Scientist: The target is a Rap1a immunity protein domain-containing protein from unclassified Hydrogenophilales, possibly just one domain of it: MNIIKKTIAAIVIAAASMPTQAEFVTGNQLANDLRERAKYETGNGGLTYGAISSSGFISGVADFANDGKHVCFPEATTSGQVNAVVTKYVLDNPQDWNESAVDLVYMAIREAFPCKKKGAK

The starting antibody Fv, numbered sequentially along each chain, is: VH: QVQLVQSGAEMKKPGSSVKVSCKASGGSSSFYYIDWVRQAPGQGLEWMGGILLNRGTAKYAEKFQGRLTITADRATNTAYMELSSLRFEDTAIYYCARDDYSFLSRRGLTYWGQGTLVTVSS VL: DIVMTQSPLSLPVTPGEPASISCRSNQSDEDYEYRPPVNWYLQRPGQSPQVLIYFASNRAPGVPDRFSGSGSGTDFTLKISRVEAEDVGVYYCMQDFDGSATFGPGTKVDIK

Predicted starting complex, target first:
Amino acid sequence: MNIIKKTIAAIVIAAASMPTQAEFVTGNQLANDLRERAKYETGNGGLTYGAISSSGFISGVADFANDGKHVCFPEATTSGQVNAVVTKYVLDNPQDWNESAVDLVYMAIREAFPCKKKGAK
Amino acid sequence: QVQLVQSGAEMKKPGSSVKVSCKASGGSSSFYYIDWVRQAPGQGLEWMGGILLNRGTAKYAEKFQGRLTITADRATNTAYMELSSLRFEDTAIYYCARDDYSFLSRRGLTYWGQGTLVTVSS
Amino acid sequence: DIVMTQSPLSLPVTPGEPASISCRSNQSDEDYEYRPPVNWYLQRPGQSPQVLIYFASNRAPGVPDRFSGSGSGTDFTLKISRVEAEDVGVYYCMQDFDGSATFGPGTKVDIK
Repeated sequence: MNIIKKTIAAIVIAAASMPTQAEFVTGNQLANDLRERAKYETGNGGLTYGAISSSGFISGVADFANDGKHVCFPEATTSGQVNAVVTKYVLDNPQDWNESAVDLVYMAIREAFPCKKKGAK
Repeated sequence: QVQLVQSGAEMKKPGSSVKVSCKASGGSSSFYYIDWVRQAPGQGLEWMGGILLNRGTAKYAEKFQGRLTITADRATNTAYMELSSLRFEDTAIYYCARDDYSFLSRRGLTYWGQGTLVTVSS
Repeated sequence: DIVMTQSPLSLPVTPGEPASISCRSNQSDEDYEYRPPVNWYLQRPGQSPQVLIYFASNRAPGVPDRFSGSGSGTDFTLKISRVEAEDVGVYYCMQDFDGSATFGPGTKVDIK
């Protein structure tokens, strides 16, 4: 299932009207949630609602992105592995926290689980 | 709104190099590819290569390996192609095109520059 | 080496008639973990190309309903249910594989 960004107008509009896309989770919000989860997992903080919900968000994006076109998960891939990959990407790349959370998750997944020519490494 | 503006037309001699720029403006994401596509007079479209802007990782069509270099400057949202050892058959319009590639807007090469005519003649 | 072919290479039409363009890839399903996406582009005379169809069958924003795409495996089709004068130009299919792509040779649609 493809989610398609809607554009306004059947006729070319020279001015200004870019479609506005609703964004429910920001990149900065996801990054904060993942930092809090990392603190909890090492005993350095309490468990927050955002930390709990971030795992479900990542898994949901991964399920939708699993299209066999740009993302190809190996058969043994687990949600825990996907969450770990995304967490590492986000926490290692603070320069990208201004991007949407969906795009951070997708970029991490696409980089880690690309579809490859058979026999390539 | 995304716009791609390319540098102006170039007149070049065989054996020289050309560098064409493509400045992207508008949009909210740095997660996109800039591809380079050329079109010789009266001919079809030919994909040359592309770059993932936020990583700076370039890929090249096999035909152009060795003489095509694609780079990007993320700070200015500008991609560059440099084609060396120019030949007469490199005379073409060179387009840049952006794959506005995000989770919600995967639509192929949706934004195209105006084209840059490169003429190779003695 | 991905090779895309198109048929026909030239397609004269009368306005109001349907048109159909075929695209074929030499890329075998067995060579890749997945089938690379196929997109369709229109280049009108004197203009930059524009995307019409992405992922074989999805119309790009602003593309009229008379355009439709279909196909799978190595064979893809673009259809125009009723050709209009503004549909004149060269139609290209393109197969894209993660930063690598190949265009077909193009199909010139022109008014007879």

Where does it sit?

Colleague: Its heavy chain meets a helical surface including target Phe64, Ala65, Val102, Tyr106 and Met107, bordered by acidic residues. Its light chain reaches target loops around Lys69 and Lys116 to Lys118. All structures and binding effects here come from computation, not experiment.

Scientist: With light D29I and Y34K, how does binding compare with the parent sequence, the best design so far?

Colleague: It is predicted to be worse. In CDR-L1, Asp29 grazes target Lys118, and Tyr34 packs against target Gly68, Lys69, Cys72 and Cys115. The mutant has no reliable pose. Removing an acid and adding a base near lysines may be unfavorable, but neither substitution is isolated.

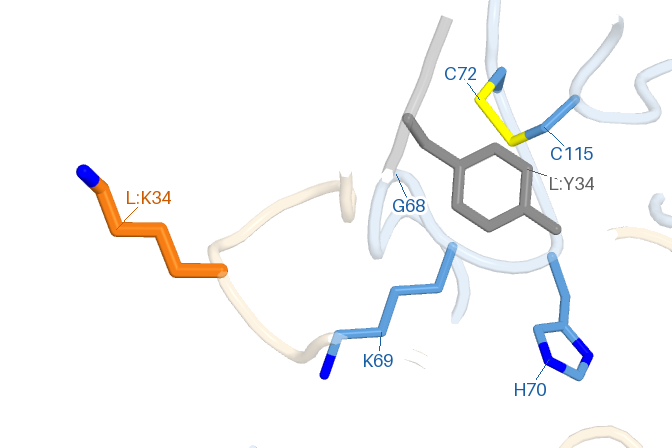
Light Y34K, laid onto the parent pose near target Lys69, Cys72 and Cys115, with the old side chain gray, the new one orange and target residues blue. In every panel, a dashed line is a polar contact in that particular model; the text goes by what most predictions agree on, which may be fewer bonds.

Scientist: I need a binder at least as good as the parent sequence. Does heavy L104F clear that bar?

Colleague: It matches it in the prediction, so the parent stays. Leu104 in CDR-H3 has no consistent contact, whereas phenylalanine reaches target Gln21. Light Pro37 also gains packing on target Lys69, but light Glu33 loses its hydrogen bonds to target Lys116. These changes may cancel.

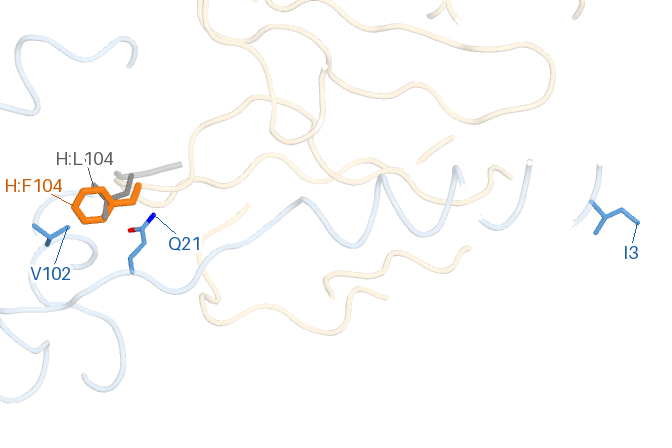
Heavy L104F with target Ile3, Gln21 and Val102.

Scientist: Is the heavy F31Y mutant a weaker or stronger partner?

Colleague: Weaker, the model suggests. Phe31 in CDR-H1 nestles among target Asp96, Glu99, Asp103, Leu104 and Met107. Tyrosine adds only a hydroxyl, yet the pose becomes uncertain. Perhaps that polar group lacks room or is costly to bury.

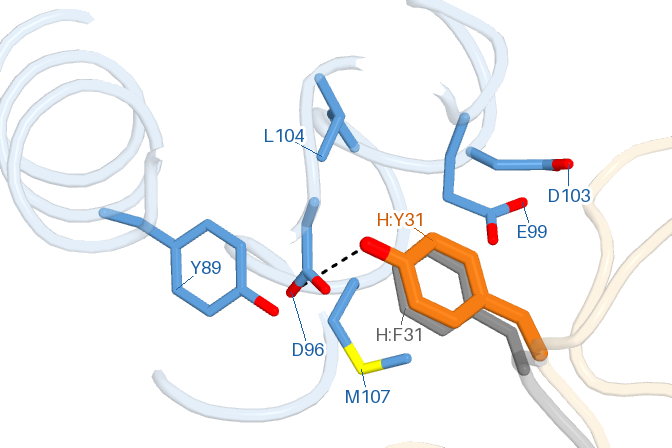
Heavy F31Y with target Asp96, Glu99, Leu104 and Met107.

Scientist: Does light Y54L tighten or loosen the modelled complex?

Colleague: It loosens it, leaving no dependable pose. This framework tyrosine has no steady contact with the target, so contacts don't explain the result.

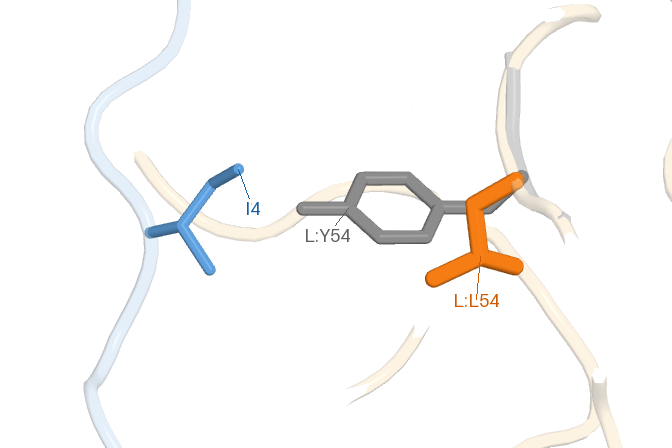
Light Y54L, laid onto the parent pose, with target Ile4.

Scientist: Is binding gained or reduced with heavy N54L and light F55T?

Colleague: Reduced, by prediction, and the placement is uncertain. Heavy Asn54 in CDR-H2 skims target Asp96 and Met107, while light Phe55 in CDR-L2 rests against target His70. Leucine gives up a polar amide and threonine a broad ring, and either could matter.

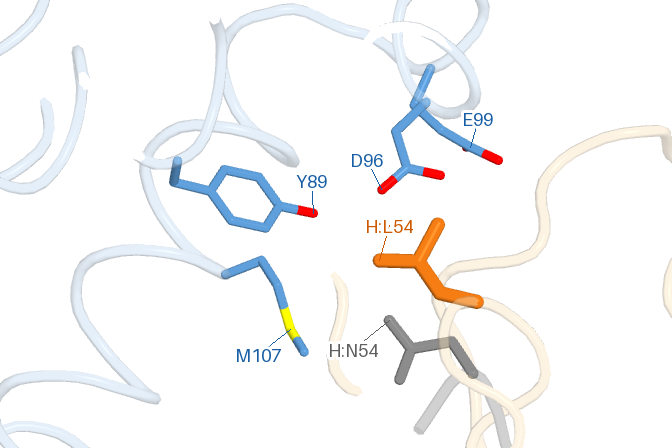
Heavy N54L with target Tyr89, Asp96, Glu99 and Met107.

Scientist: How do heavy S30G, F103L and R107Y together compare with the parent sequence?

Colleague: Predicted binding is far better, and all three carry forward. Gly30 in CDR-H1 keeps the backbone hydrogen bond to target Glu99 but loses serine's side-chain bond. Leu103 in CDR-H3 packs against target Phe64, Ala65, Val102 and Tyr106, as phenylalanine does, though without the backbone bond to target Asp103. Heavy position 107 has no lasting contact either way.

Elsewhere, light Glu33 and Pro37 gain packing on target lysines, while heavy Arg106 leaves target Tyr106. Leucine may fit the hydrophobic patch more comfortably, but no substitution can take sole credit.

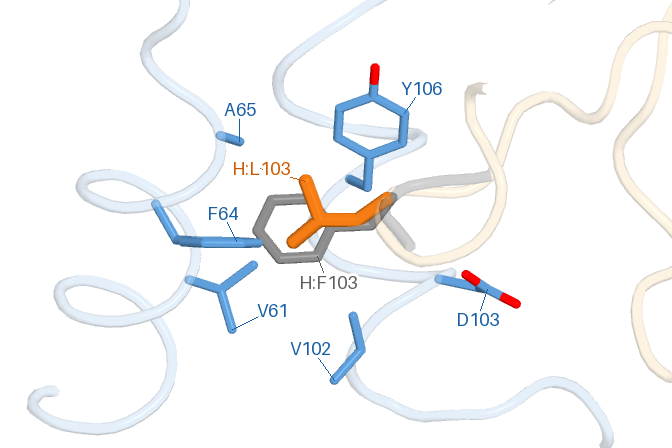
Heavy F103L with target Phe64, Ala65, Val102 and Tyr106.

Scientist: Does heavy L103M at least match the new parent sequence?

Colleague: No, its predicted binding falls short. Methionine keeps leucine's partners, reaches target Val61 and restores the backbone bond to target Asp103. Extra contacts need not help, and ordering a more flexible side chain may cost more than they return.

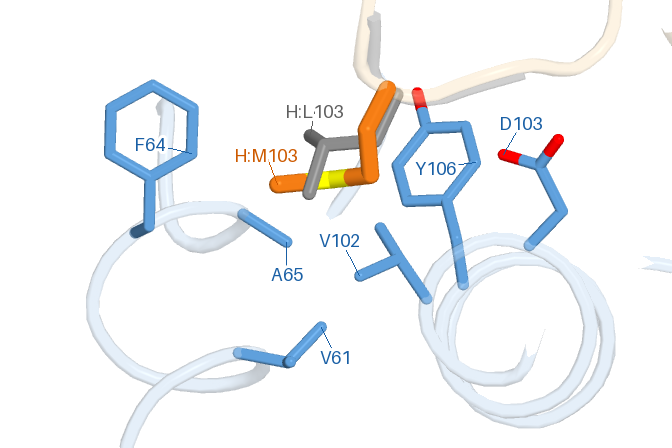
Heavy L103M with target Val61, Phe64, Val102 and Asp103.

Scientist: Do heavy S29N and light D96G make a weaker or stronger partner?

Colleague: A far weaker one in the model, with no trustworthy pose. Heavy Ser29 in CDR-H1 now hydrogen-bonds to target Asp103, and light Asp96 in CDR-L3 brushes target His70. Asparagine might disturb that bond, or glycine might slacken its loop.

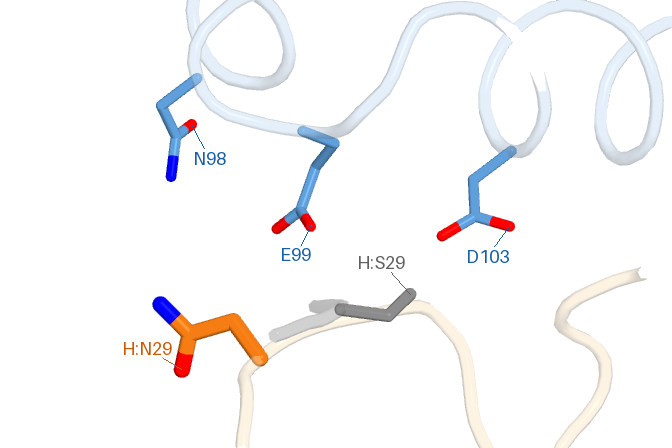
Heavy S29N with target Asn98, Glu99 and Asp103.

Scientist: In the model, does heavy G30Y tighten or loosen the complex?

Colleague: It loosens it. Tyrosine hydrogen-bonds to target Asp96 and packs against it and Glu99. However, glycine's backbone bond to Glu99 disappears, and heavy Arg55 stops packing on target Met107. The bulky ring may shift the loop unfavorably.

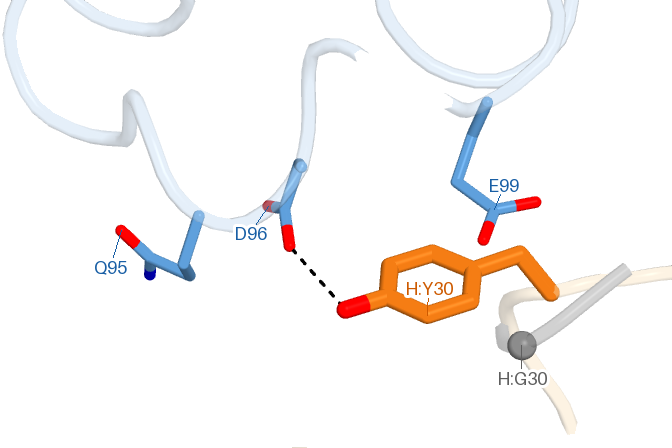
Heavy G30Y with target Gln95, Asp96 and Glu99.

Scientist: Is binding gained or reduced with heavy S29H and L103M?

Colleague: The prediction has it reduced. Histidine loses serine's bond to target Asp103 and only skims target Asn98 and Glu99. Methionine covers the same patch as leucine, and heavy Leu52 picks up target Met107. Since L103M is unfavorable alone, histidine's share is unclear.

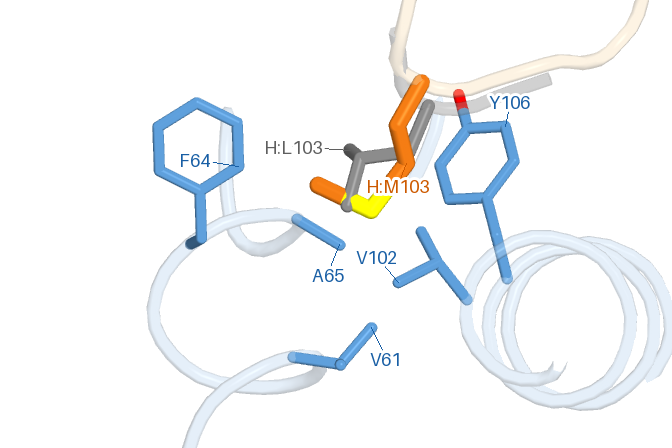
Heavy L103M with target Phe64, Ala65, Val102 and Tyr106.

Scientist: How does light R35D compare with the parent sequence?

Colleague: It is expected to bind better and becomes the parent. Arg35 in CDR-L1 just reaches target Gly68, while aspartate lightly touches Gly68 and Lys69. Light Tyr34 loses packing on target Lys69 and Cys72. No salt bridge appears, so the likely benefit is replacing positive charge with negative near a lysine-rich surface.

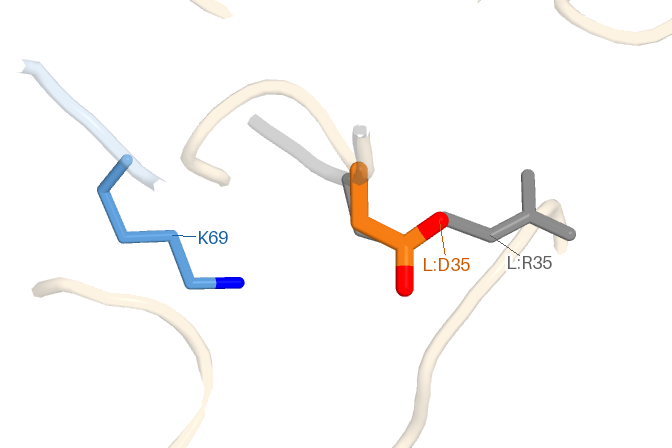
Light R35D with target Lys69.

Scientist: Does a mutant with heavy D100Y, heavy R106F and light E33D hold the parent's level?

Colleague: No, it is predicted to fall far short, and its pose is unresolved. In CDR-H3, Asp100 grazes target Arg110 and Arg106 forms a salt bridge with target Asp67. Neither aromatic replacement keeps the complementary charge. Light Glu33, which packs against target Lys116, also shortens. Any of these could contribute.

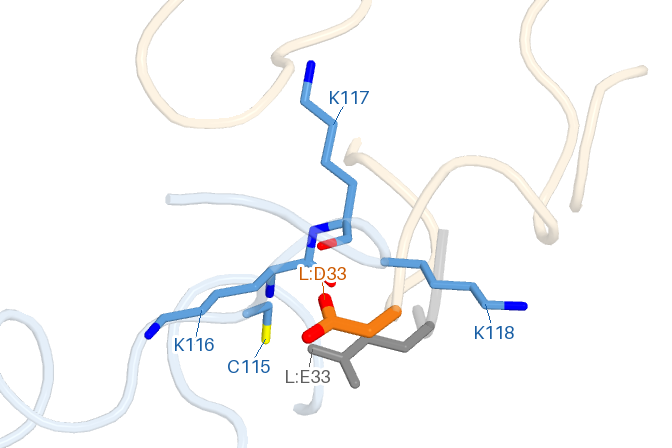
Light E33D, laid onto the parent pose, with target Cys115 through Lys118.

Scientist: Is the mutant with heavy Y101V and light P37F a weaker or stronger partner?

Colleague: Stronger, according to the model, and both substitutions are kept. Heavy Val101 in CDR-H3 retains tyrosine's packing on target Met107 and Arg110 and adds target Tyr106. Light Phe37 in CDR-L1 lies against target Lys69, as proline does. Light Glu30 gains a backbone bond to target Lys118, while heavy Ser102 loses its bond to target Asp103. Compact valine may sit closer to the helix, or the ring may cover lysine's hydrocarbon stem better.

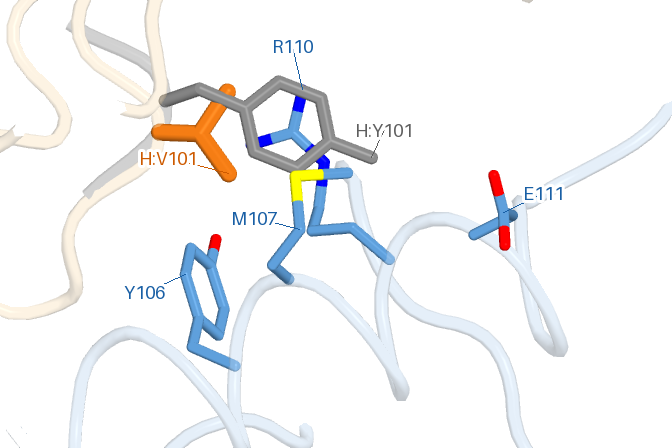
Heavy Y101V with target Tyr106, Met107, Arg110 and Glu111.

Scientist: Does light Y34R tighten or loosen the modelled complex?

Colleague: Neither appreciably, so tyrosine stays. Arginine preserves the packing on target Cys115 and adds Lys69. Light Glu33 gains contacts with target Cys72, Cys115 and Lys116, but it and light Glu30 lose contacts with target Lys118. Positive charge is apparently tolerable here, which cautions against blaming Y34K's charge alone earlier.

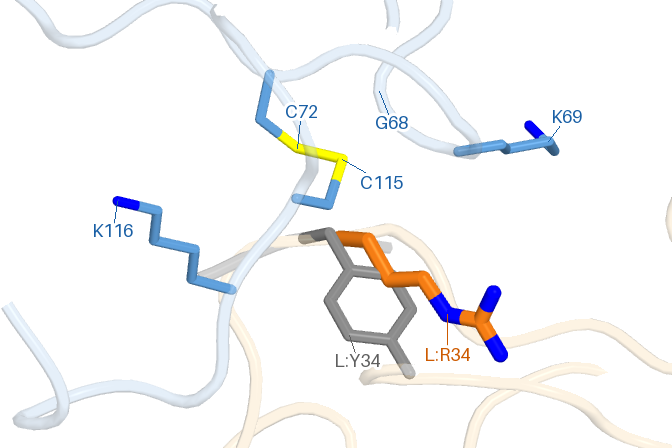
Light Y34R with target Lys69, Cys72 and Cys115.

Scientist: Is binding gained or reduced with heavy G30D, heavy L103Q and light E33T?

Colleague: Greatly reduced, by prediction. Heavy Asp30 keeps its backbone bond but brings negative charge close to target Glu99. Polar Gln103 gives up leucine's hydrophobic packing, only brushing target Val102 and Asp103. Light Thr33 still touches target Lys118 and bonds to the Lys116 backbone, but loses the backbone-to-backbone pairing and packing there. Each is a plausible cost.

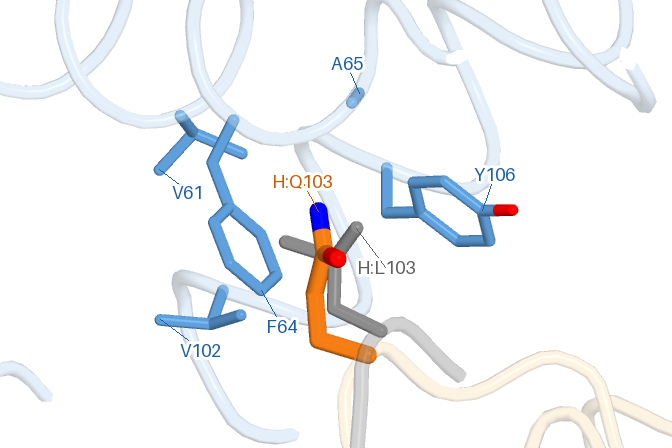
Heavy L103Q with target Phe64, Ala65, Val102 and Tyr106.

Scientist: How does the mutant with heavy V101P and L103F compare with the parent sequence?

Colleague: Its modelled binding is far worse. Proline keeps target Met107 but loses Tyr106 and Arg110. Phenylalanine retains leucine's partners, adding target Val61 and the backbone bond to Asp103. Proline may distort CDR-H3, or the ring may crowd the patch, but the effects aren't separated.

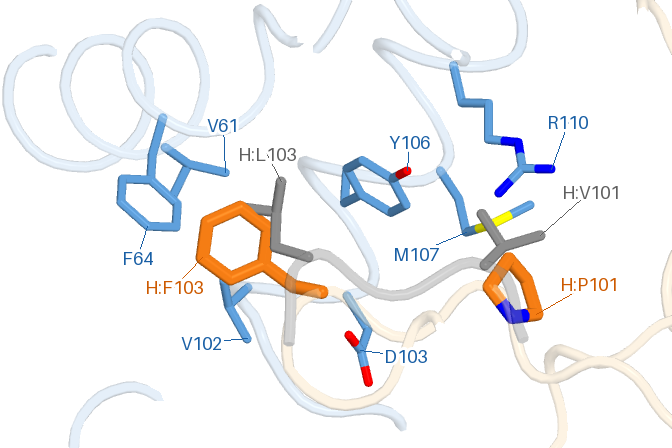
Heavy V101P and L103F with target Phe64, Tyr106, Met107 and Arg110.

Scientist: Do heavy F31H, heavy Y33S and light D29G together meet the parent's standard?

Colleague: No, predicted binding falls far below it. Of phenylalanine's broad packing, heavy His31 keeps only target Met107. Heavy Ser33, also in CDR-H1, loses tyrosine's glancing contact with target Arg110. Light position 29 has no steady contact before or after. New bonds from heavy Ser102 and Leu103 to target Asp103 don't compensate. The lost packing is a plausible cause, though it isn't isolated.

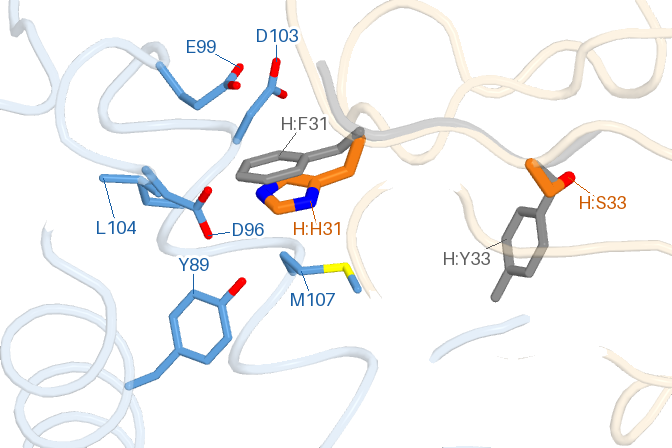
Heavy F31H and Y33S, with the old binder laid onto the new pose, near target Asp96, Glu99, Leu104 and Met107.

Scientist: Which design is best overall?

Colleague: The one combining heavy S30G, Y101V, F103L and R107Y with light R35D and P37F. It has a confidently modelled interface and is predicted to bind far better than the start: VH: QVQLVQSGAEMKKPGSSVKVSCKASGGSSGFYYIDWVRQAPGQGLEWMGGILLNRGTAKYAEKFQGRLTITADRATNTAYMELSSLRFEDTAIYYCARDDVSLLSRYGLTYWGQGTLVTVSS VL: DIVMTQSPLSLPVTPGEPASISCRSNQSDEDYEYDPFVNWYLQRPGQSPQVLIYFASNRAPGVPDRFSGSGSGTDFTLKISRVEAEDVGVYYCMQDFDGSATFGPGTKVDIK

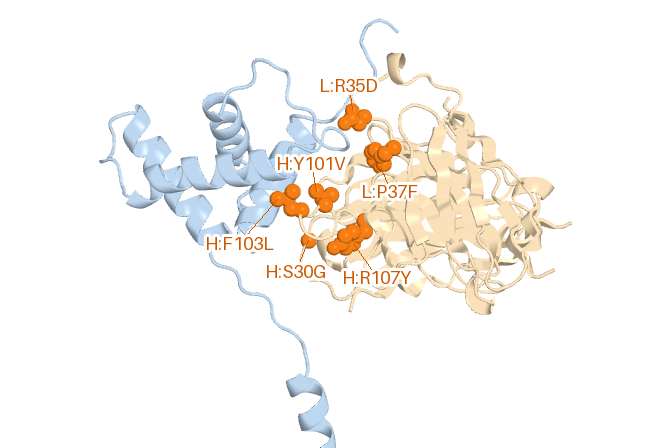
The final complex, with the target pale blue, the binder pale orange and side chains that differ from the start as orange spheres.

Scientist: What does this target want from a binder?

Colleague: The predictions favor well-fitted hydrophobic side chains on its helices: phenylalanine at heavy 31 against target Leu104 and Met107, leucine at heavy 103 against target Phe64, Ala65, Val102 and Tyr106, and valine at heavy 101, though valine is never tried alone. Around these, small heavy Ser29 and Gly30 hydrogen-bond to target acids, while heavy Arg55, Arg74 and Arg106 pair with target Glu111, Asp96 and Asp67 respectively.

On the light chain, they favor aspartate over arginine at 35. The best design also has backbone bonds from light Asp31 and Glu33 to the target's lysine-rich tail, and light Phe37, Phe55 and Phe97 against target lysines.

They disfavor tyrosine at heavy 30 or 31, methionine at heavy 103 and leucine at light 54. Combined substitutions also caution against negative charge beside target Glu99, a polar side chain at heavy 103 and proline at heavy 101. Fit and local charge appear to matter more than simply adding contacts.